How does a small helical protein cover a greasy patch that is bordered by charges? That was the problem posed by this site on an RNA polymerase sigma factor from Actinomycetota. Its helices displayed aromatic and branched hydrophobic side chains beside acids and arginines, which are costly to take out of water without a partner.

The target sequence was: MRRAKAGSLADFDALFHSHWPRAYRAAYLIVHDAAAAEDIAQEAFIAAIRALDRFDRRRPFGPWLHRIVVNRAIDWTRTRALRREVAGGGADESRDAAAPQEPTRPYSDELATALATLSAEHRAVIVLRHLLEYTPGEIAQLLDLPRGTVNSRLRRGLDQLEAELGEVEP

The starting minibinder, 83 residues long, was: VSERHLRALDLVIAAQIKVVRAVLRRNPRLSPETRETLERLLEELDRIRERVKEALDGDEDDWQELVEEFVDVLEAIKEKLRR

Modelled complex:
């Protein structure tokens, strides 16, 4: 990724282009719904545009964007779970999203399937750690969680992924 | 600076245009009414994008107003795709 200088128009364009595919991918790995992932990525970038004056060398764009994406993705999964509970259905209603097309997807189907077996909270820390390459300390700060909680979720999430995939790559 | 906001908005609008066009191509089962509405909303996105480009060329425009117009179109798209 090319280092972008705050206030440069060409450098800002590069920042947006480098972050857009990752924002969508991060959202999708948490919500497992292509339409929701697009909405979350779009909403995160709209929020970024509105808050653009607040970014500088001390508040980098990437971590801020990823915080919005991940928190909105978690909120979306919680809202969906509540709606299913109120509707009295325990069965997941298969939507057309259950047939995502793999050649245009930003990640492998096996990884997405394995991640779907985790809770949204475990998926979020796995995405932040291994897709977006944050340290556990950064994840704790980003999600406003105790570090021990982040470490426990990472350990349990990776253990479950290993069981699903047979071999998990770090 | 409003130029930074306008450039960021241009990128997000372009990305949304690509998404809607992909939806139209990949979903032949959309009702004719839904397809027509989405095509009209694409034209609105194009018009907002042209205004963003004009503002970038020195026409001072309120980038916040352009963002709100874009958000209105996004909500219309989401409403149509969910119904």
């Amino acid at each position: 990724m090319r280092r972008a200088k705050a206030g440069s128009l060409a450098d800002f364009d590069a920042l947006f282009h480098s972050h857009w595919p990752r924002a969508y991918r991060a959202a999708y790995l948490i919500v497992h719904d292509a339409a929701a992932a697009e909405d979350i990525a779009q909403e995160a970038f709209i929020a970024a545009i509105r808050a653009l004056d607040r970014f500088d060398r001390r508040r980098p764009f990437g971590p801020w964007l990823h915080r919005i994406v991940v928190n909105r993705a978690i909120d979306w999964t919680r809202t969906r779970a509540l709606r299913r509970e109120v509707a009295g259905g325990g069965a997941d209603e298969s939507r057309d999203a259950a047939a995502p097309q793999e050649p245009t997807r930003p990640y492998s189907d096996e990884l997405a399937t394995a991640l779907a077996t985790l809770s949204a909270e475990h998926r979020a820390v796995i995405v932040l750690r291994h897709l977006l390459e944050y340290t556990p300390g950064e994840i704790a700060q980003l999600l406003d969680l105790p570090r021990g909680t982040v470490n426990s979720r990472l350990r349990r999430g990776l253990d479950q992924l290993e069981a699903e995939l047979g071999e998990v790559e770090p | 600076v409003s130029e930074r906001h306008l450039r960021a908005l241009d990128l997000v609008i372009a990305a949304q245009i690509k998404v809607v066009r992909a939806v139209l191509r990949r979903n032949p089962r959309l009702s004719p009414e839904t397809r027509e509405t989405l095509e009209r909303l694409l034209e609105e996105l194009d018009r907002i994008r042209e205004r963003v480009k004009e503002a970038l060329d020195g026409d001072e425009d309120d980038w916040q107003e352009l963002v709100e117009e874009f958000v209105d179109v996004l909500e219309a798209i989401k409403e149509k795709l969910r119904r």

The binder's first helix lay against target Phe12, Phe16, Trp20, Phe45 and Ile49, while its third helix met target Asp39, Glu43, Ile46 and Arg50. Each candidate altered the baseline, meaning the best binder up to that point. All structures, and all judgments of whether binding rose, fell or held, were computed rather than measured.

## Candidate 1: position 16

According to the structural model, phenylalanine in place of Gln16 decreased binding. This glutamine, on the binder's first helix, had formed a hydrogen bond with target Gln42. A phenyl ring cannot supply that bond, which may explain the loss, although the variant could not be placed reliably.

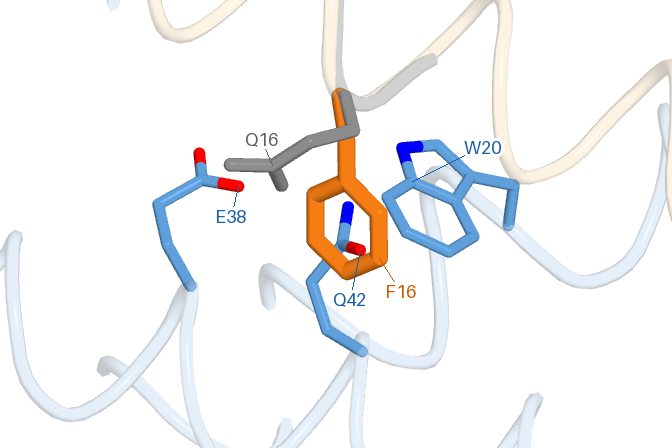
Phenylalanine (orange) in place of Gln16 (gray), overlaid on the earlier pose, with target Trp20, Glu38 and Gln42 in blue. The close-ups each come from a single predicted structure, whose polar contacts are dashed; the description keeps to bonds found in a majority of the models.

## Candidate 2: position 78

The model suggested that methionine in place of Lys78 left affinity lower than before. From the third helix, the lysine had rested against target Asp39 and formed a salt bridge with target Glu43. The new arrangement was uncertain, but removing a positive charge beside these acids was the likely cost.

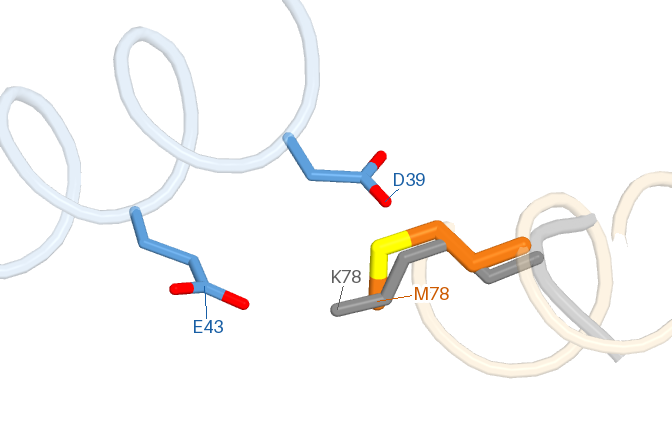
Methionine in place of Lys78, overlaid on the earlier pose, with target Asp39 and Glu43.

## Candidate 3: position 11

There was reason to expect that phenylalanine in place of Leu11 made binding stronger. The leucine, on the first helix, had touched target Asp13 and Phe16, whereas the ring lay against target Phe16, His17 and Trp20. A flat, nonpolar face plausibly suited that aromatic cluster. Binder Arg4 also gained contact with target Phe12, and this candidate became the baseline.

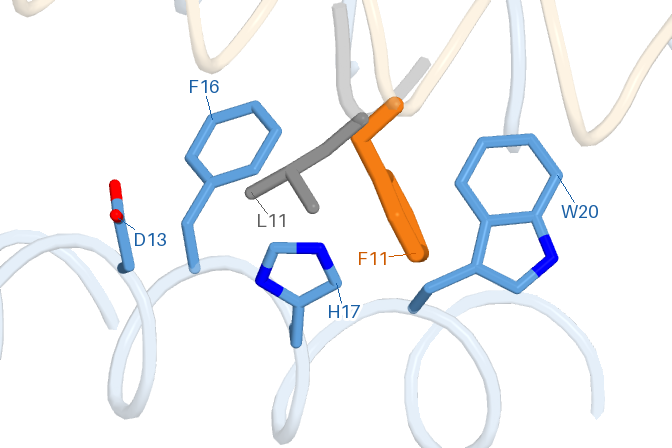
Phenylalanine in place of Leu11, with target Asp13, Phe16, His17 and Trp20.

## Candidate 4: position 5

The variant with asparagine in place of His5 was predicted to bind far worse. Near the start of the first helix, the histidine had leaned on target Ile49 and Leu52. A small, polar amide probably could not cover them as the ring had, though no dependable structure emerged to show it.

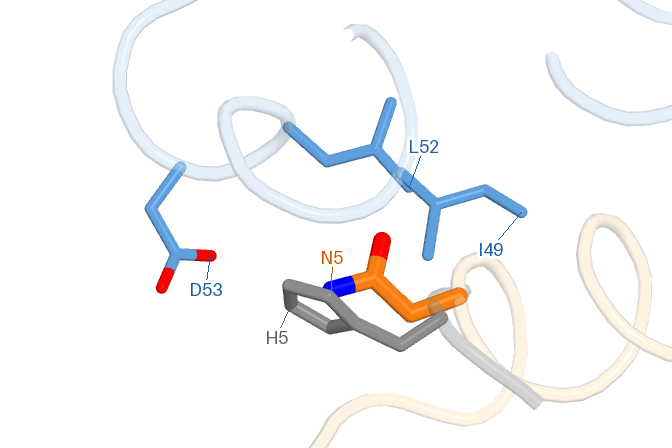
Asparagine in place of His5, overlaid on the earlier pose, with target Ile49, Leu52 and Asp53.

## Candidate 5: position 11

According to the model, tyrosine in place of Phe11 decreased binding. The ring still met target Phe16 and His17 but lost target Trp20, and binder Arg4 lost target Phe12. Tyrosine adds only a hydroxyl, so the cluster seemed to accommodate that extra length or polarity poorly. Phe11 stayed in the binder.

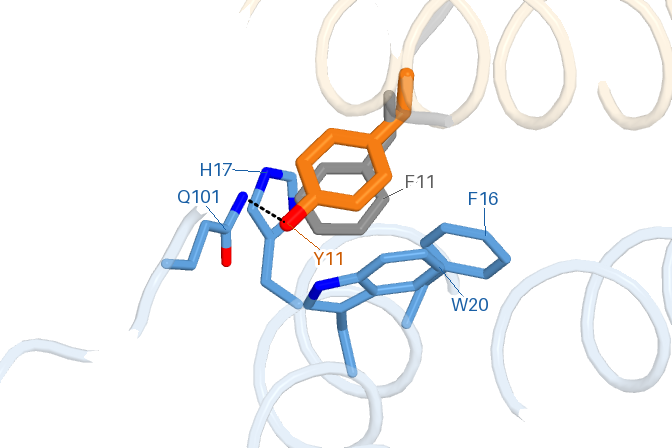
Tyrosine in place of Phe11, with target Phe16, His17, Trp20 and Gln101.

## Candidate 6: position 26

The model suggested that phenylalanine in place of Arg26 left affinity far lower. At the far end of the first helix, the arginine had donated a hydrogen bond to the backbone of target Glu102. Phenylalanine's side chain has neither a donor nor a charge, a possible reason why the complex was poorly defined.

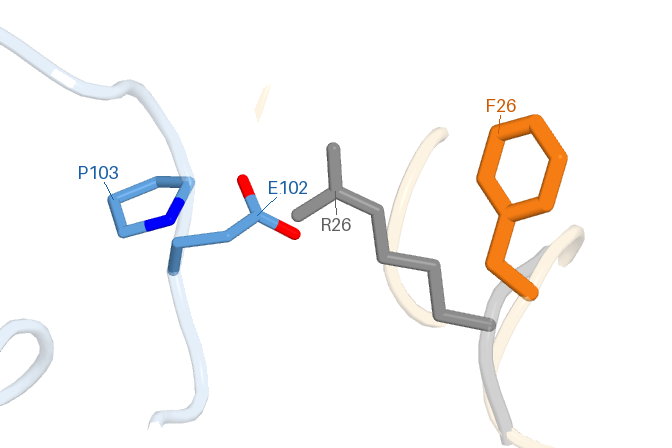
Phenylalanine in place of Arg26, overlaid on the earlier pose, with target Glu102 and Pro103.

## Candidate 7: position 9

There was reason to expect that phenylalanine in place of Leu9 made binding much weaker. This first-helix leucine had sat against target Ile49, and the variant found no convincing placement. Since both side chains are hydrophobic, the trouble probably lay in the ring's size or shape.

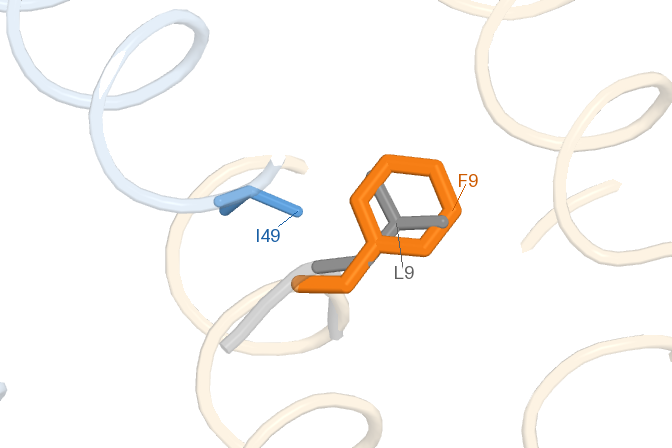
Phenylalanine in place of Leu9, overlaid on the earlier pose, with target Ile49.

## Candidate 8: position 5

With methionine in place of His5, the design was predicted to bind far worse. Methionine might seem a natural partner for the histidine's neighbours, target Ile49 and Leu52, yet the binder's position became uncertain. Hydrophobicity alone was apparently insufficient here.

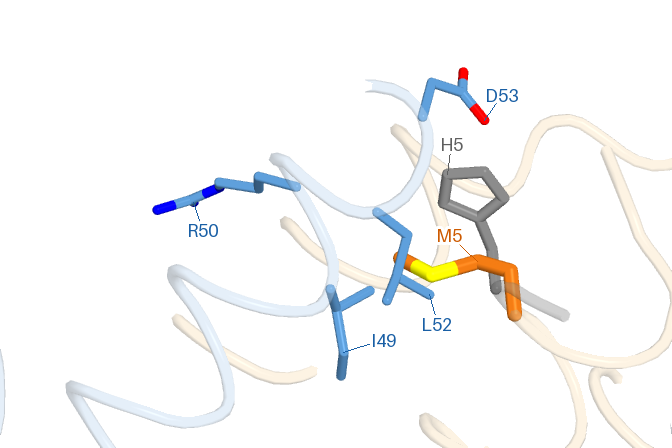
Methionine in place of His5, overlaid on the earlier pose, with target Ile49, Arg50, Leu52 and Asp53.

## Candidate 9: position 26

According to the model, leucine in place of Arg26 sharply decreased binding. Leucine suits a helix, but its side chain cannot hydrogen bond to the backbone of target Glu102. With no trustworthy structure to inspect, the simplest inference was that both nonpolar replacements lacked the arginine's polar tip.

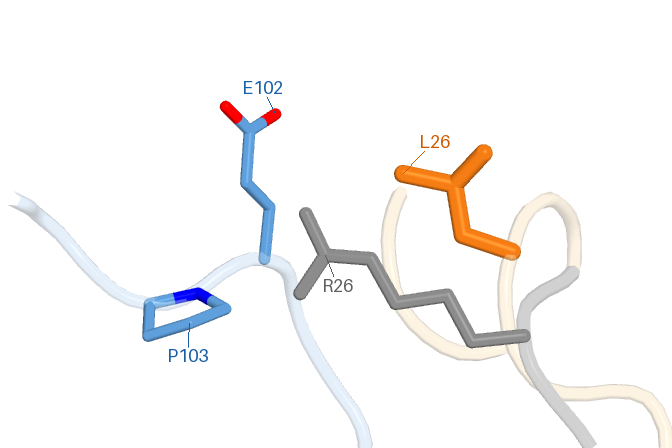
Leucine in place of Arg26, with target Glu102 and Pro103.

## Candidate 10: position 74

The model suggested that arginine in place of Leu74 left affinity higher than before. In the baseline, this third-helix leucine had simply touched target Gln42. Arginine formed salt bridges with target Asp39 and Glu43, hydrogen bonded to target Gln42 and the Asp39 backbone, and lay along target Ile46. Its hydrocarbon stem and charged tip appeared to match this boundary between greasy and acidic surface.

Binder Lys78 also gained a salt bridge to target Asp39, although binder Glu75 came near the like charge of target Glu43. The substitution was carried forward.

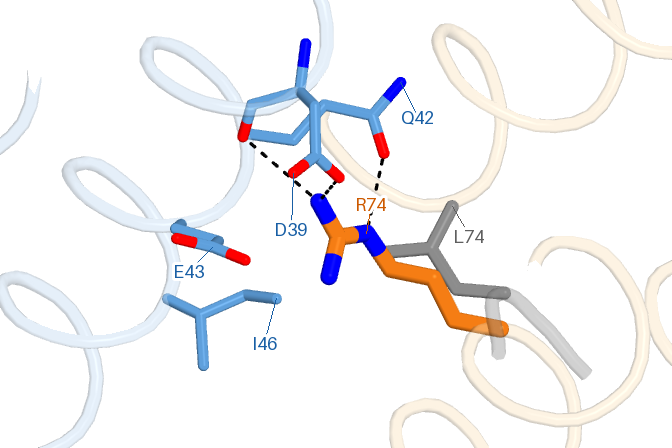
Arginine in place of Leu74, with target Asp39, Gln42, Glu43 and Ile46.

## Candidate 11: position 5

On the new baseline, methionine in place of His5 was again expected to make binding much weaker. Methionine kept target Leu52 but exchanged target Ile49 for Asp53. Binder Leu9 lost target Ile49, binder Phe11 lost target Phe16, and binder Trp63 traded target Arg50 for Asp53. The histidine seemed to help seat the wider interface.

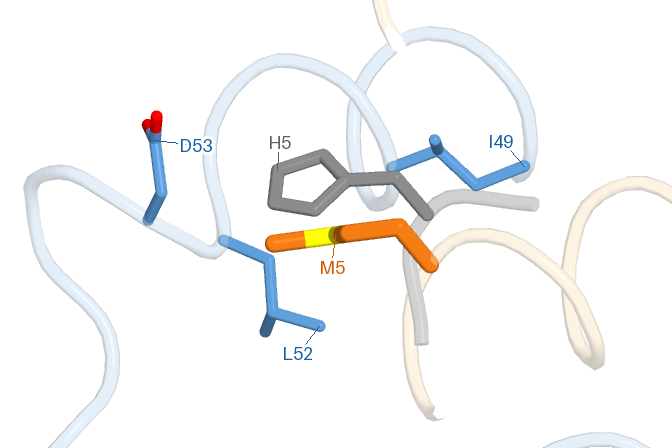
Methionine in place of His5, with target Ile49, Leu52 and Asp53.

## Candidate 12: position 9

The variant with tyrosine in place of Leu9 was predicted to bind far worse. What replaced the leucine's contact with target Ile49 could not be determined. Together with the phenylalanine result, this suggested little tolerance for a bulky ring here.

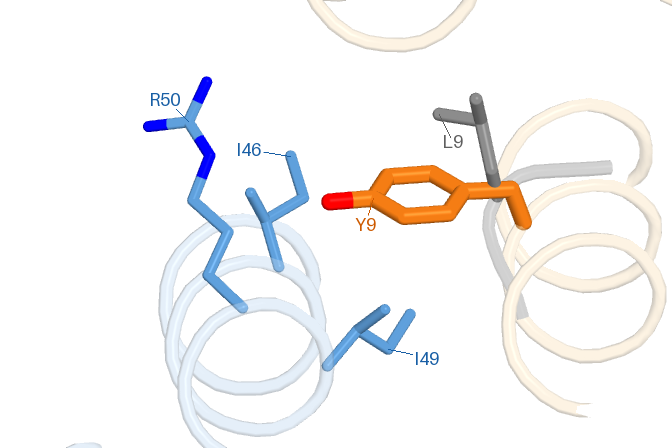
Tyrosine in place of Leu9, with target Ile46, Ile49 and Arg50.

## Candidate 13: positions 5 and 9

According to the model, lysine in place of His5 and glutamate in place of Leu9 together greatly decreased binding. Both original residues had covered target Ile49. The binder now sat differently, with the lysine lacking a consistent partner and the glutamate hydrogen bonded to target His17. Burying charges on hydrophobic surface was probably too costly, though the two effects could not be separated.

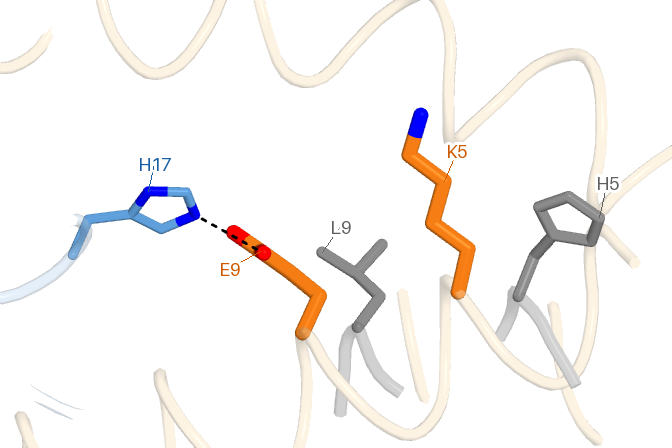
Lysine in place of His5 and glutamate in place of Leu9, with target His17 and the old binder overlaid on the new pose.

## Candidate 14: positions 16 and 74

The model suggested that arginine in place of Gln16, with phenylalanine in place of Arg74, left affinity about where it was. The ring lay against target Gln42, Glu43 and Ile46 without the former polar bonds, and binder Lys78 lost its bridge to target Asp39. Meanwhile, binder Arg16 stayed against target Gln42 and bridged to that same aspartate. The relocated charge may have offset the losses. The baseline was unchanged.

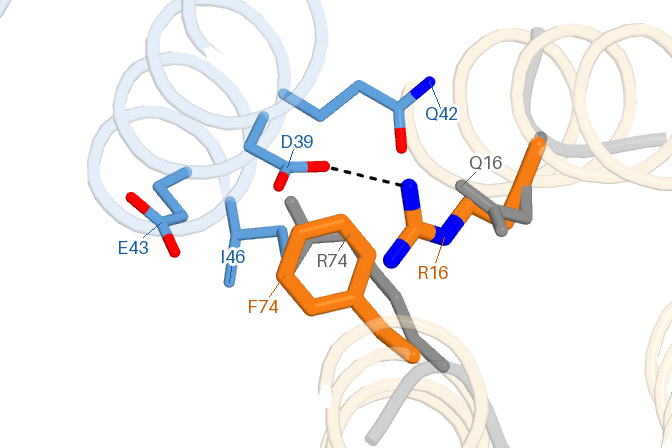
Phenylalanine in place of Arg74 and arginine in place of Gln16, with target Asp39, Gln42, Glu43 and Ile46.

## Candidate 15: position 5

There was reason to expect that tyrosine in place of His5 made binding much weaker. Tyrosine touched target Leu52 and Asp53, even bonding to the latter's backbone, but left target Ile49. Binder Leu9, Phe11 and Val12 lost target Ile49, Phe16 and Gln42, respectively. Like methionine, the larger ring appeared to unsettle the first helix.

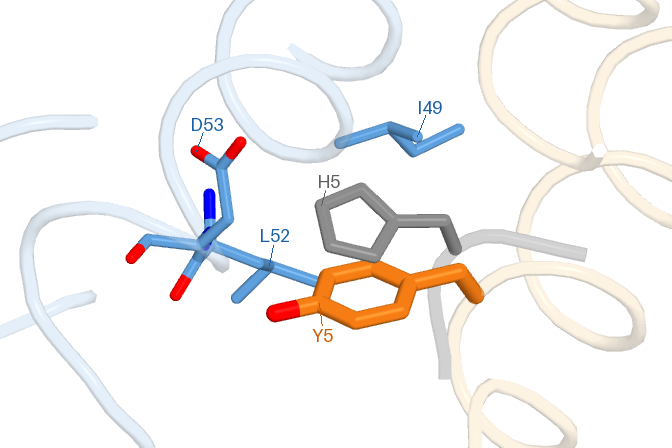
Tyrosine in place of His5, with target Ile49, Leu52 and Asp53.

## Candidate 16: position 8

The variant with glutamine in place of Ala8 was predicted to bind far worse. It kept the alanine's contacts with target Phe16 and Ile49 and added a hydrogen bond to target Asp13. However, binder Phe11 lost target Phe16, and binder Trp63 lost target Ile49. The longer side chain may have acted as a wedge under the first helix.

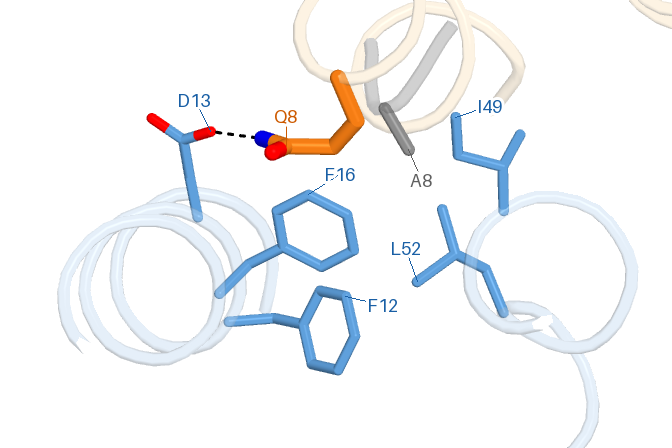
Glutamine in place of Ala8, with target Phe12, Asp13, Phe16, Ile49 and Leu52.

## Candidate 17: positions 67 and 70

According to the model, proline in place of Val67 and methionine in place of Phe70 together sharply decreased binding. The valine had touched target Arg50, and the phenylalanine target Ile46. The binder took another position, where neither replacement held a lasting contact. Proline may have distorted the third helix, but neither substitution was tried alone.

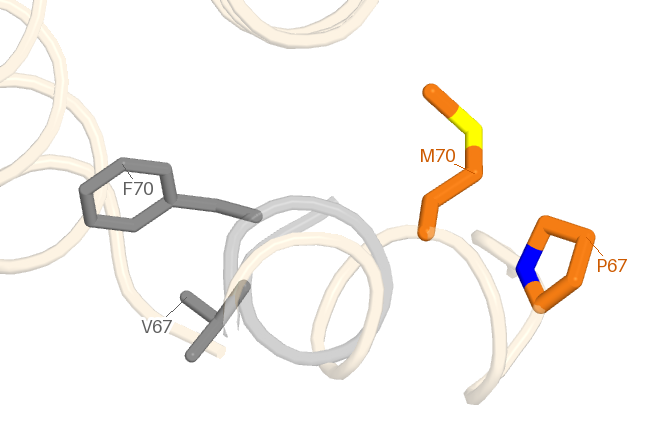
Proline in place of Val67 and methionine in place of Phe70, with the old binder overlaid on the new pose.

## Candidate 18: positions 15 and 83

The model suggested that arginine in place of Ala15, with lysine in place of Arg83, left affinity higher than before. On the first helix, the new arginine kept the alanine's contact with target Trp20, reached target Gln42 and formed a salt bridge with target Glu38. Binder Val12 also gained target Ile46. At the binder's tail, position 83 had no regular partner before or after. The new bridge offered a plausible explanation, but the gain belonged to the pair, and both were kept.

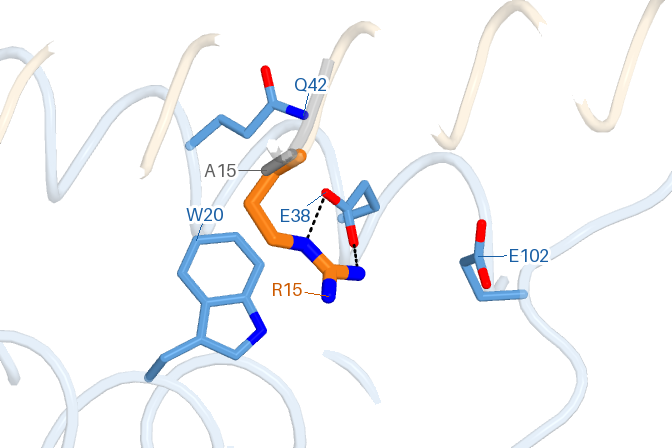
Arginine in place of Ala15, with target Trp20, Glu38, Gln42 and Glu102.

## What the predictions favored

That last candidate was the best overall. It combined Phe11, Arg15, Arg74 and Lys83, and was predicted to bind far better than the start, with a confidently modelled interface.

Its sequence was: VSERHLRALDFVIARQIKVVRAVLRRNPRLSPETRETLERLLEELDRIRERVKEALDGDEDDWQELVEEFVDVREAIKEKLRK

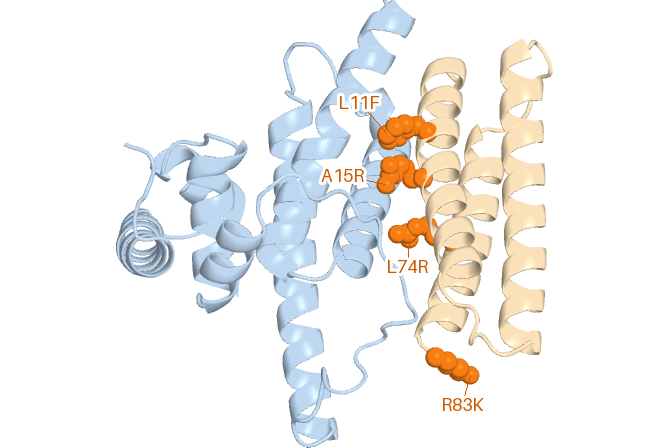
The final complex, with the target pale blue, the binder pale orange and side chains that differ from the start as orange spheres.

Over the hydrophobic patch, the predictions favored closely fitted shapes on the binder's first helix: histidine at 5, a small alanine at 8 and leucine at 9 around target Ile49, and phenylalanine at 11 among the target's aromatic rings. Binder Val12, Phe70 and Val71 covered target Ile46, while binder Trp63, Val67 and Glu68 met target Arg50.

Along the acidic edge formed by target Glu38, Asp39 and Glu43, the favored design carried long, positive side chains at 15, 74 and 78, with a polar residue at 16 beside target Gln42. Arginine was also preferred at binder position 26, although its backbone contact was absent from the final interface.

The predictions argued against replacing binder His5, enlarging positions 8 or 9, adding a hydroxyl at 11, or making 16, 26 or 78 nonpolar. Paired substitutions also cautioned against charges over target Ile49 and proline within the third helix. New polar bonds appeared to help when the hydrophobic packing around them survived.